# Editing a nanobody against a Blautia HPr domain-containing protein

The nanobody covered a largely hydrophobic, helical patch on an HPr domain-containing protein from Blautia, together with a neighbouring strand. All structures and binding outcomes described here came from computation rather than measurement.

Target sequence: MKKQTITISDLEKSCKHPFSELVGTACRFQSKILLSCGETQINAKSIMGVMAFNLSPGTSIDIIAEGPDEDMAVKAIEAFLLCR

Starting nanobody, numbered sequentially rather than by an antibody scheme: QVQLQESGGGLVAAGGSLRLSCAASGNIDDDIVFGWYRQAPGKERELVASINSRGIPVYADSVKGRFTISRDNAKNTVYLAMASLKPEDTAVYYCAALRLIPYSDDDDGGPSKQYWGQGTQVTVSS

Structure prediction before any mutation:
């Protein structure tokens, strides 16, 4: 299991379709990927889950990945959410 | 628990329009996300459109520019306005809702729970 805490950047300035692109990025990996804020968790591979999640700039969240490619999964999701 | 009831399906000629409605009842909160999926015979269920609690939509590429999702929070109802319908749009359309569930010892497990309606048939004739 890998866990990384990040603060979300302004995705709307960097990305036309942040929900669909986040899900697409997550779906490249075999690992289970969760996004967590407080007591709320969602599956990063679920479009409706991602759309329910608060992706506003300045929000602090945890990226949680568990699986054979968990290290690369966390790095990819982090890079997306930080607009890198 | 959330219950979903679709309506507005039917038979329509190609190029025509329909408006689907989905009334949600039960344990509804302000964070609920609504969606429309469809399943044609012999195919997998696919996303058509989804709309979050702030009114931000996502559309499948195949329906962009022709379909519009909207919601009325006062009525807990989500709509799908379908225009310029094609025979390829023929399917059973399912309403979906996702509710965030806080972790607790009494939860069903998982980080969130998704609910489904029973579906409404849309048939577009040539």

Binder Val33, Tyr37, Ala96 and Leu98 surrounded target Met48, while binder Val33, Ser50, Asn52 and Val58 met target Met51. CDR2 also covered target Phe19, and CDR3 reached the strand at target Gln41. Each mutant was compared with its parent, the best design up to that point.

## 1. Glycine 35 to tyrosine

The glycine 35 to tyrosine mutant was predicted to be severely impaired in binding. This CDR1 glycine had grazed target Met48, and the mutant could not be placed reliably on the target. There may have been no room for an aromatic ring beside the methionine.

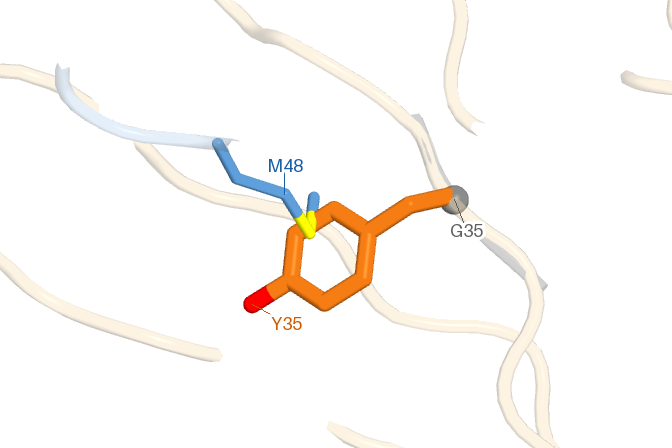
Glycine 35 to tyrosine, overlaid on the parent's pose, with the old residue gray, the new one orange and target Met48 blue. In every panel, a dashed line is a polar contact in that particular model; some don't hold up in repeat predictions, and the text doesn't count them.

## 2. Valine 33 to aspartate and proline 57 to isoleucine

For valine 33 to aspartate with proline 57 to isoleucine, the prediction was much weaker binding. Binder Val33 had rested against target Met48, Met51 and Ala52, whereas binder Pro57 only brushed Met51. No dependable complex emerged. Burying a charge among nonpolar groups was a plausible cause, although the edits were not separated.

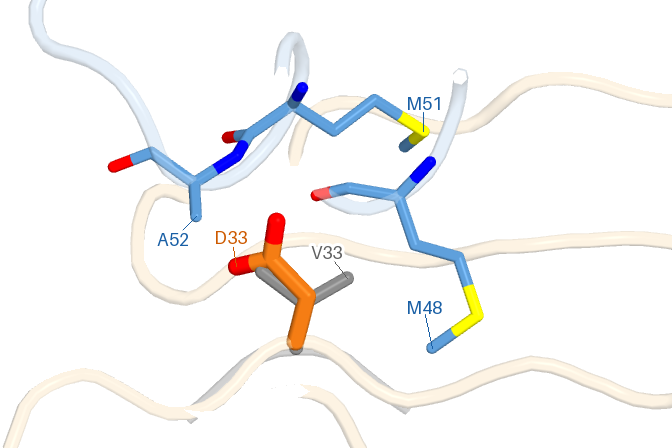
Valine 33 to aspartate, overlaid on the parent's pose, with target Met48, Met51 and Ala52.

## 3. Arginine 54 to glycine

Arginine 54 to glycine rendered the modelled binder far less potent. The CDR2 arginine's marginal contact with target Ser56 did not explain why the mutant lacked a clear binding mode. Glycine may have made the loop too flexible.

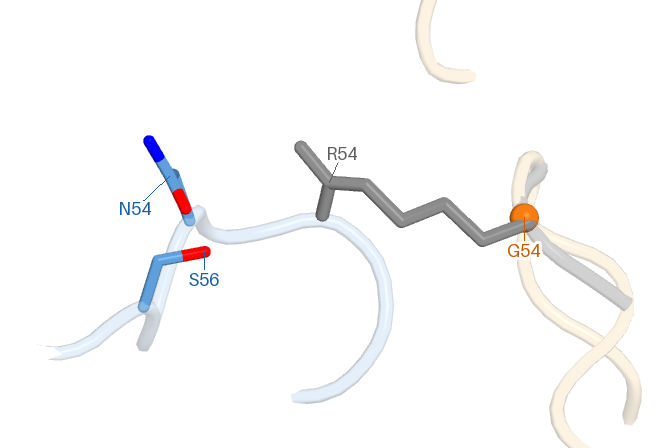
Arginine 54 to glycine, overlaid on the parent's pose, with target Asn54 and Ser56.

## 4. Aspartate 31 to serine

With aspartate 31 to serine, the binder's predicted hold loosened sharply. The CDR1 aspartate had scarcely reached target Ala52, yet the mutant's placement became uncertain. The contacts offered no explanation.

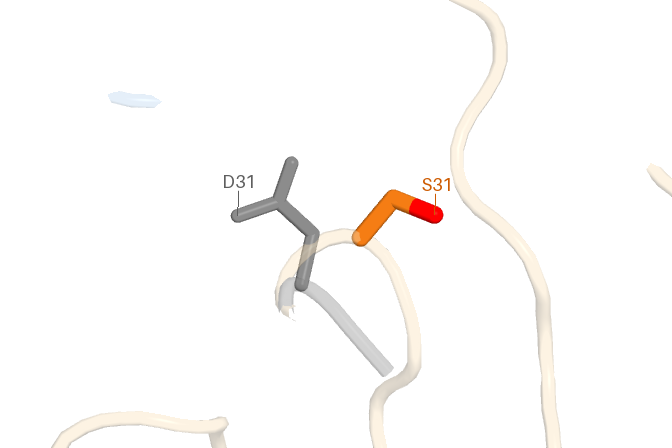
Aspartate 31 to serine, overlaid on the parent's pose, with no target residue near enough to draw.

## 5. Serine 50 to methionine and serine 112 to glutamine

Serine 50 to methionine with serine 112 to glutamine was computed to make binding far worse. Binder Ser50 in CDR2 had sat against target Met51, and binder Ser112 in CDR3 had skimmed target Gln41. The mutant's contacts were unresolved. A long side chain at position 50 may have crowded the interface, but the second edit could also have contributed.

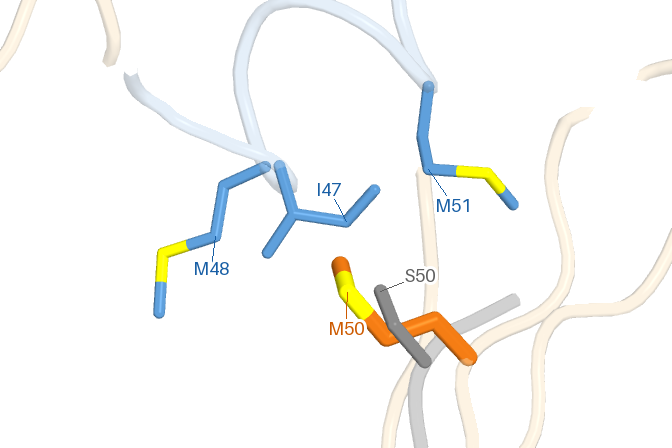
Serine 50 to methionine, with target Ile47, Met48 and Met51.

## 6. Proline 102 to tyrosine

In predicted binding, the proline 102 to tyrosine mutant was greatly impaired. The proline had lightly touched target Glu39, and its replacement left no trustworthy bound arrangement. Its ring may have mattered more for shaping CDR3 than for direct contact.

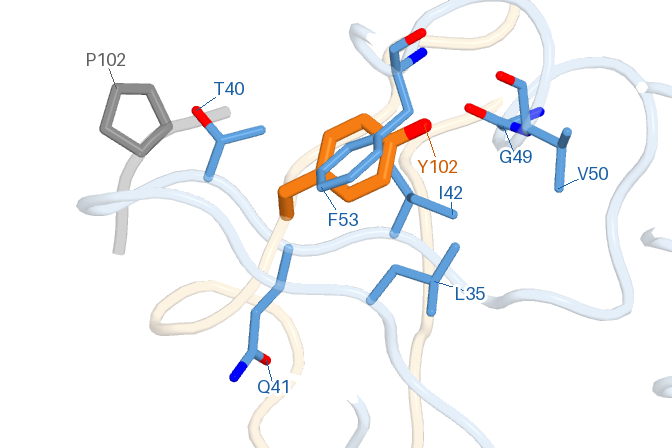
Proline 102 to tyrosine, overlaid on the parent's pose, with target residues including Thr40, Gln41, Ile42 and Phe53.

## 7. Serine 50 to aspartate and leucine 98 to threonine

For serine 50 to aspartate with leucine 98 to threonine, computed binding fell far below the parent's. Binder Ser50 had contacted target Met51, and binder Leu98 in CDR3 had covered target Met48 and Gly49. The mutant had no well-defined position. Either a charge beside methionine or the loss of leucine's nonpolar reach could have been responsible.

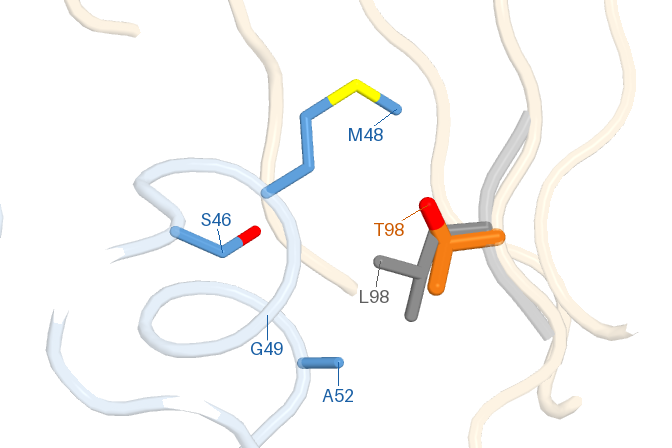
Leucine 98 to threonine, overlaid on the parent's pose, with target Ser46, Met48, Gly49 and Ala52.

## 8. Alanine 96 to tryptophan and tyrosine 103 to asparagine

Alanine 96 to tryptophan with tyrosine 103 to asparagine was expected to leave the binder much less potent. In CDR3, Ala96 had abutted target Met48 and Tyr103 had leaned on target Gln41. The new contacts could not be established. Tryptophan may have overfilled a small space, while asparagine removed an aromatic packing surface.

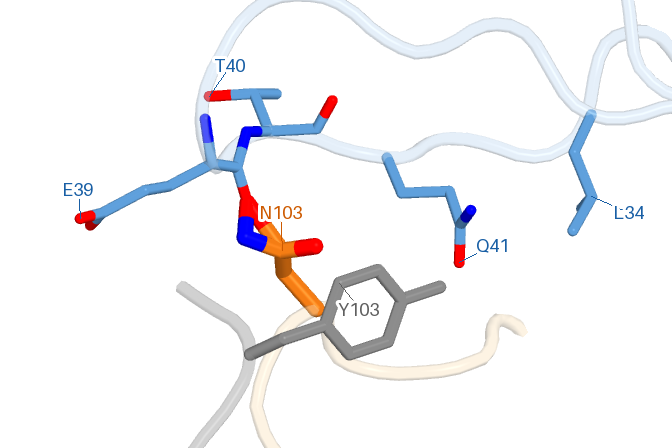
Tyrosine 103 to asparagine, with target Leu34, Glu39, Thr40 and Gln41.

## 9. Phenylalanine 34 to tryptophan and isoleucine 51 to arginine

With phenylalanine 34 to tryptophan and isoleucine 51 to arginine, the modelled hold loosened greatly. These CDR1 and CDR2 residues had only grazed target Met48 and Met51, respectively, and the mutant complex was unreliable. Both positions usually face a nanobody's core, so added bulk or charge may have disturbed the fold.

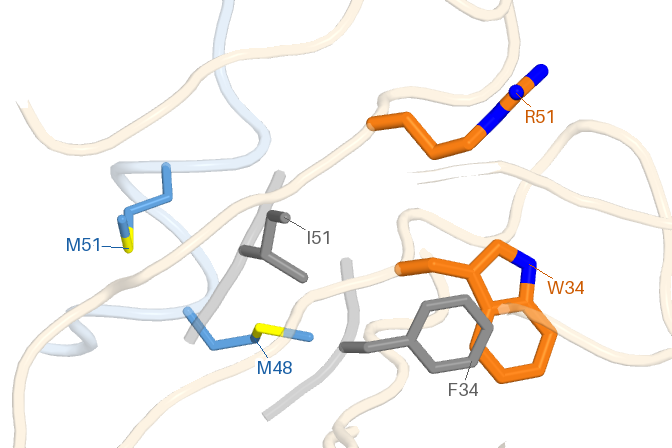
Phenylalanine 34 to tryptophan and isoleucine 51 to arginine, with target Met48 and Met51.

## 10. Phenylalanine 34 to isoleucine and isoleucine 51 to glycine

Phenylalanine 34 to isoleucine with isoleucine 51 to glycine made predicted binding far worse. The same faint contacts again gave way to an uncertain placement. Smaller residues may have left cavities beneath the binding surface.

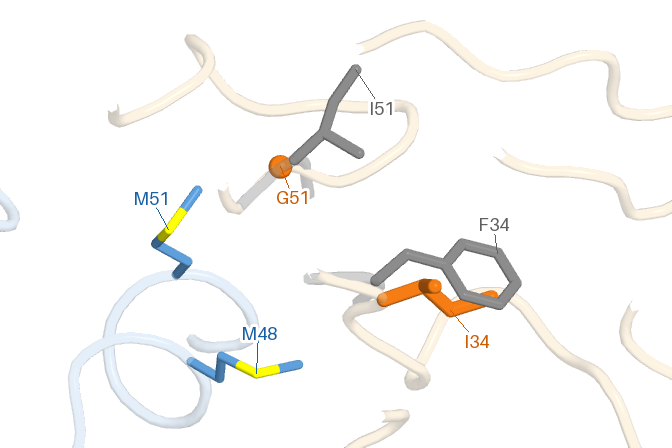
Phenylalanine 34 to isoleucine and isoleucine 51 to glycine, overlaid on the parent's pose, with target Met48 and Met51.

## 11. Isoleucine 51 to methionine and proline 102 to arginine

The mutant combining isoleucine 51 to methionine and proline 102 to arginine was heavily impaired in computed binding. The original residues had made glancing contact with target Met51 and Glu39, respectively, and no credible complex was obtained. Altered core packing or loop shape may have been the cause. The starting design remained the parent.

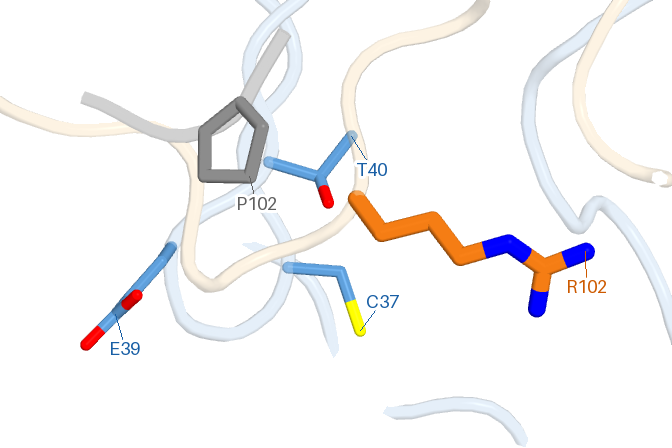
Proline 102 to arginine, overlaid on the parent's pose, with target Cys37, Glu39 and Thr40.

## 12. Glycine 110 to proline

For glycine 110 to proline, the prediction was improved binding, and the mutant became the parent. Neither residue made steady contact with the target. Proline restricts the backbone and may have steadied CDR3 in a shape suited to binding.

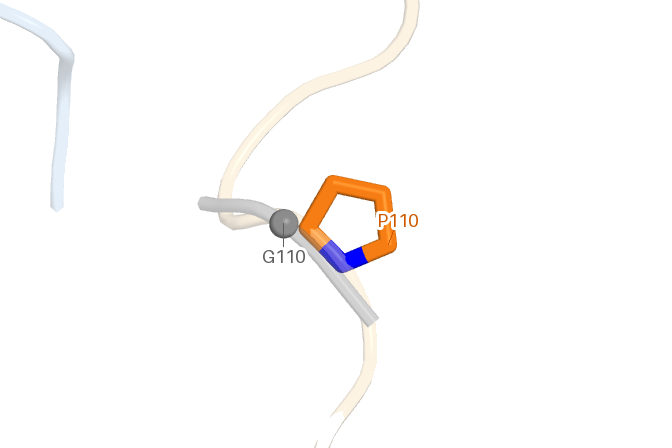
Glycine 110 to proline, with no target residue near enough to draw.

## 13. Proline 57 to threonine and tyrosine 103 to arginine

Proline 57 to threonine with tyrosine 103 to arginine rendered the modelled binder more potent, and both edits were kept. Binder position 57 still only brushed target Met51. In the parent, binder Tyr103 had packed against target Glu39 and Gln41 and formed a backbone-to-backbone hydrogen bond with Glu39. Arginine retained that bond and the Gln41 contact but lost the Glu39 packing. Its positive charge may have suited the nearby glutamate, although no salt bridge was seen and neither edit was tested alone.

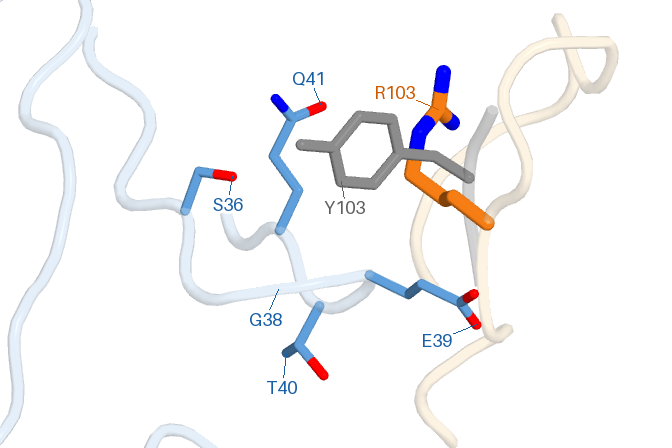
Tyrosine 103 to arginine, with target residues including Glu39, Thr40 and Gln41.

## 14. Arginine 54 to alanine

With arginine 54 to alanine, the predicted hold was essentially unchanged, and the edit was not kept. Faint contacts with target Phe19 and Ser56 disappeared. The arginine thus seemed dispensable, suggesting that the glycine in mutant 3 had acted through the backbone, albeit in a different parent.

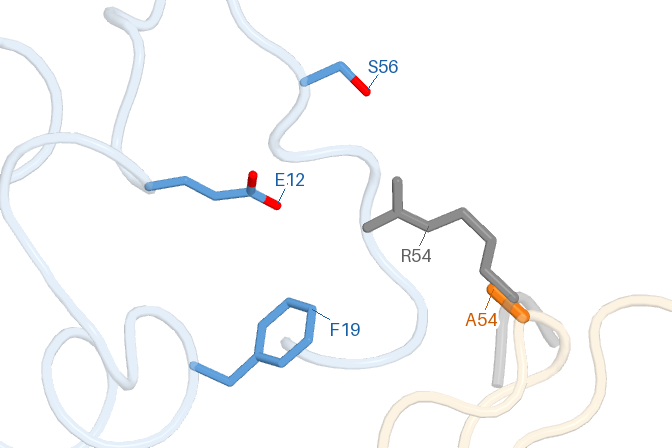
Arginine 54 to alanine, with target Glu12, Phe19 and Ser56.

## 15. Leucine 100 to tyrosine

Leucine 100 to tyrosine was computed to make binding far worse and was discarded. The CDR3 leucine had rested on target Thr40 and Ala52. Tyrosine kept both contacts, reached target Ile42 and hydrogen-bonded to the Ala52 backbone. However, binder Arg103 lost its backbone bond to target Glu39, suggesting that the larger ring gained local contacts by displacing the loop.

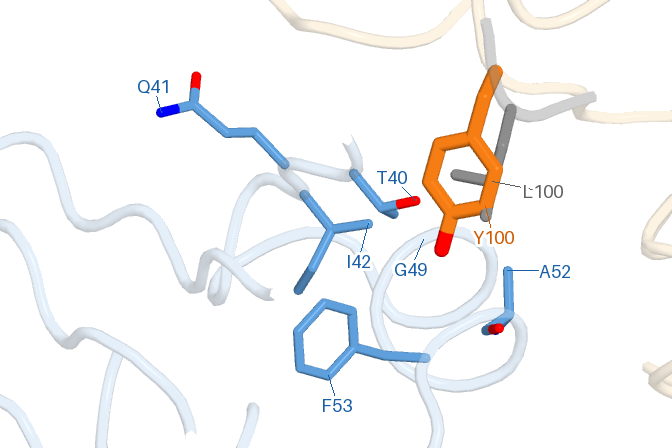
Leucine 100 to tyrosine, with target residues including Thr40, Ile42 and Ala52.

## 16. Isoleucine 56 to glutamate

The isoleucine 56 to glutamate mutant showed improved predicted binding and became the parent. Like isoleucine, the CDR2 glutamate lay against target Phe19, but it also brought a like charge close to target Glu12. Elsewhere, binder Arg103 gained packing against target Glu39. The local contacts did not explain the improvement, since neighbouring carboxylates would ordinarily repel.

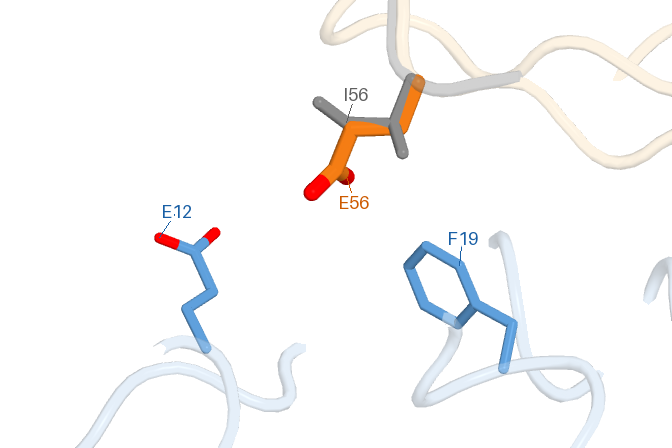
Isoleucine 56 to glutamate, with target Glu12 and Phe19.

## 17. Leucine 100 to histidine

For leucine 100 to histidine, the prediction was weaker binding, so leucine stayed. Histidine kept the contact with target Thr40 and hydrogen-bonded to the backbone of target Glu39, but no longer covered target Ala52. Binder Arg103 lost both its backbone bond and its packing with Glu39. As with tyrosine, a new hydrogen bond apparently did not compensate for disturbing the existing one.

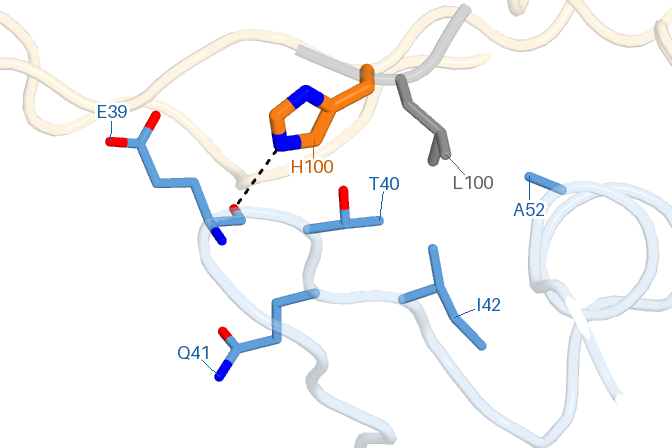
Leucine 100 to histidine, with target residues including Glu39, Thr40 and Ala52.

## 18. Aspartate 31 to asparagine and proline 111 to phenylalanine

With aspartate 31 to asparagine and proline 111 to phenylalanine, the modelled hold tightened, and both edits were kept. Binder position 31 had no steady target contact before or after. Phenylalanine took over proline's packing against target Gln41, while binder Arg103 lost its packing with target Glu39. The aromatic ring may have covered Gln41 better, but the gain could not be assigned to either edit.

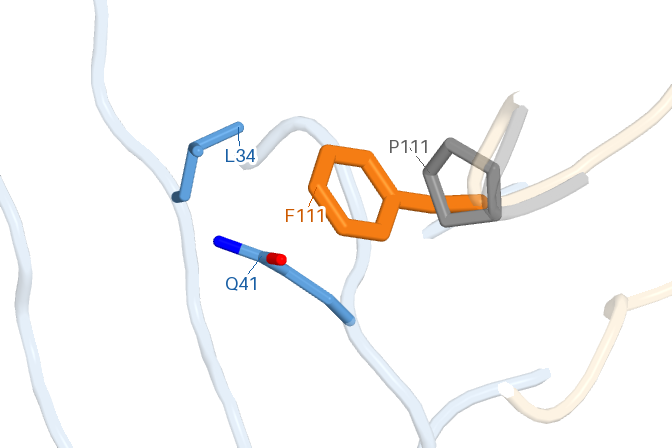
Proline 111 to phenylalanine, with target Leu34 and Gln41.

## The final design and the target's preferences

Mutant 18 was the best design overall, with a confidently modelled interface and far better predicted binding than the start. It carried the new residues Asn31, Glu56, Thr57, Arg103, Pro110 and Phe111.

Final sequence: QVQLQESGGGLVAAGGSLRLSCAASGNIDDNIVFGWYRQAPGKERELVASINSRGETVYADSVKGRFTISRDNAKNTVYLAMASLKPEDTAVYYCAALRLIPRSDDDDGPFSKQYWGQGTQVTVSS

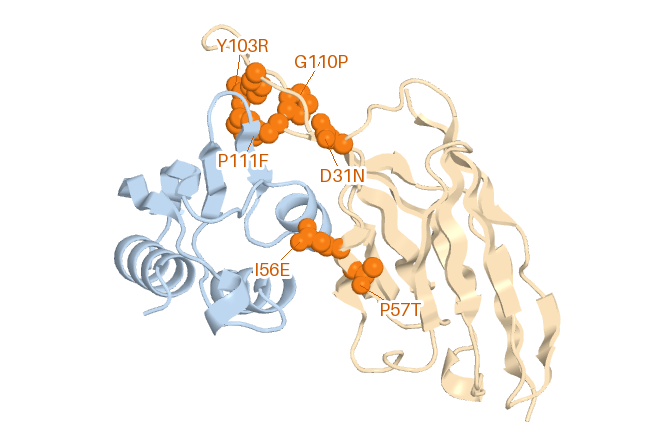
The final complex, with the target pale blue, the binder pale orange and side chains differing from the start as orange spheres.

The predictions favored preserving the mostly nonpolar cover over target Ile47, Met48, Met51 and Ala52. Binder Val33, Tyr37, Leu47, Val58 and Leu98 supplied it, alongside small residues at 35, 50 and 96 and a hydrogen bond from binder Asn52 to the backbone of target Met51. Toward the strand, they favored aliphatic leucine at binder position 100 and an intact backbone bond between binder position 103 and target Glu39.

Predicted gains arose around the rim. Proline at binder position 110 and glutamate at 56, against target Phe19, each helped as single edits. Binder Arg103 and Phe111, beside target Glu39 and Gln41, were favored only as members of pairs.

The predictions disfavored aromatic rings at binder positions 35 and 100, glycine at 54, serine at 31 and replacement of Pro102. On the less direct evidence of paired edits, they also argued against adding charge or bulk around the two target methionines and against altering binder Phe34 and Ile51.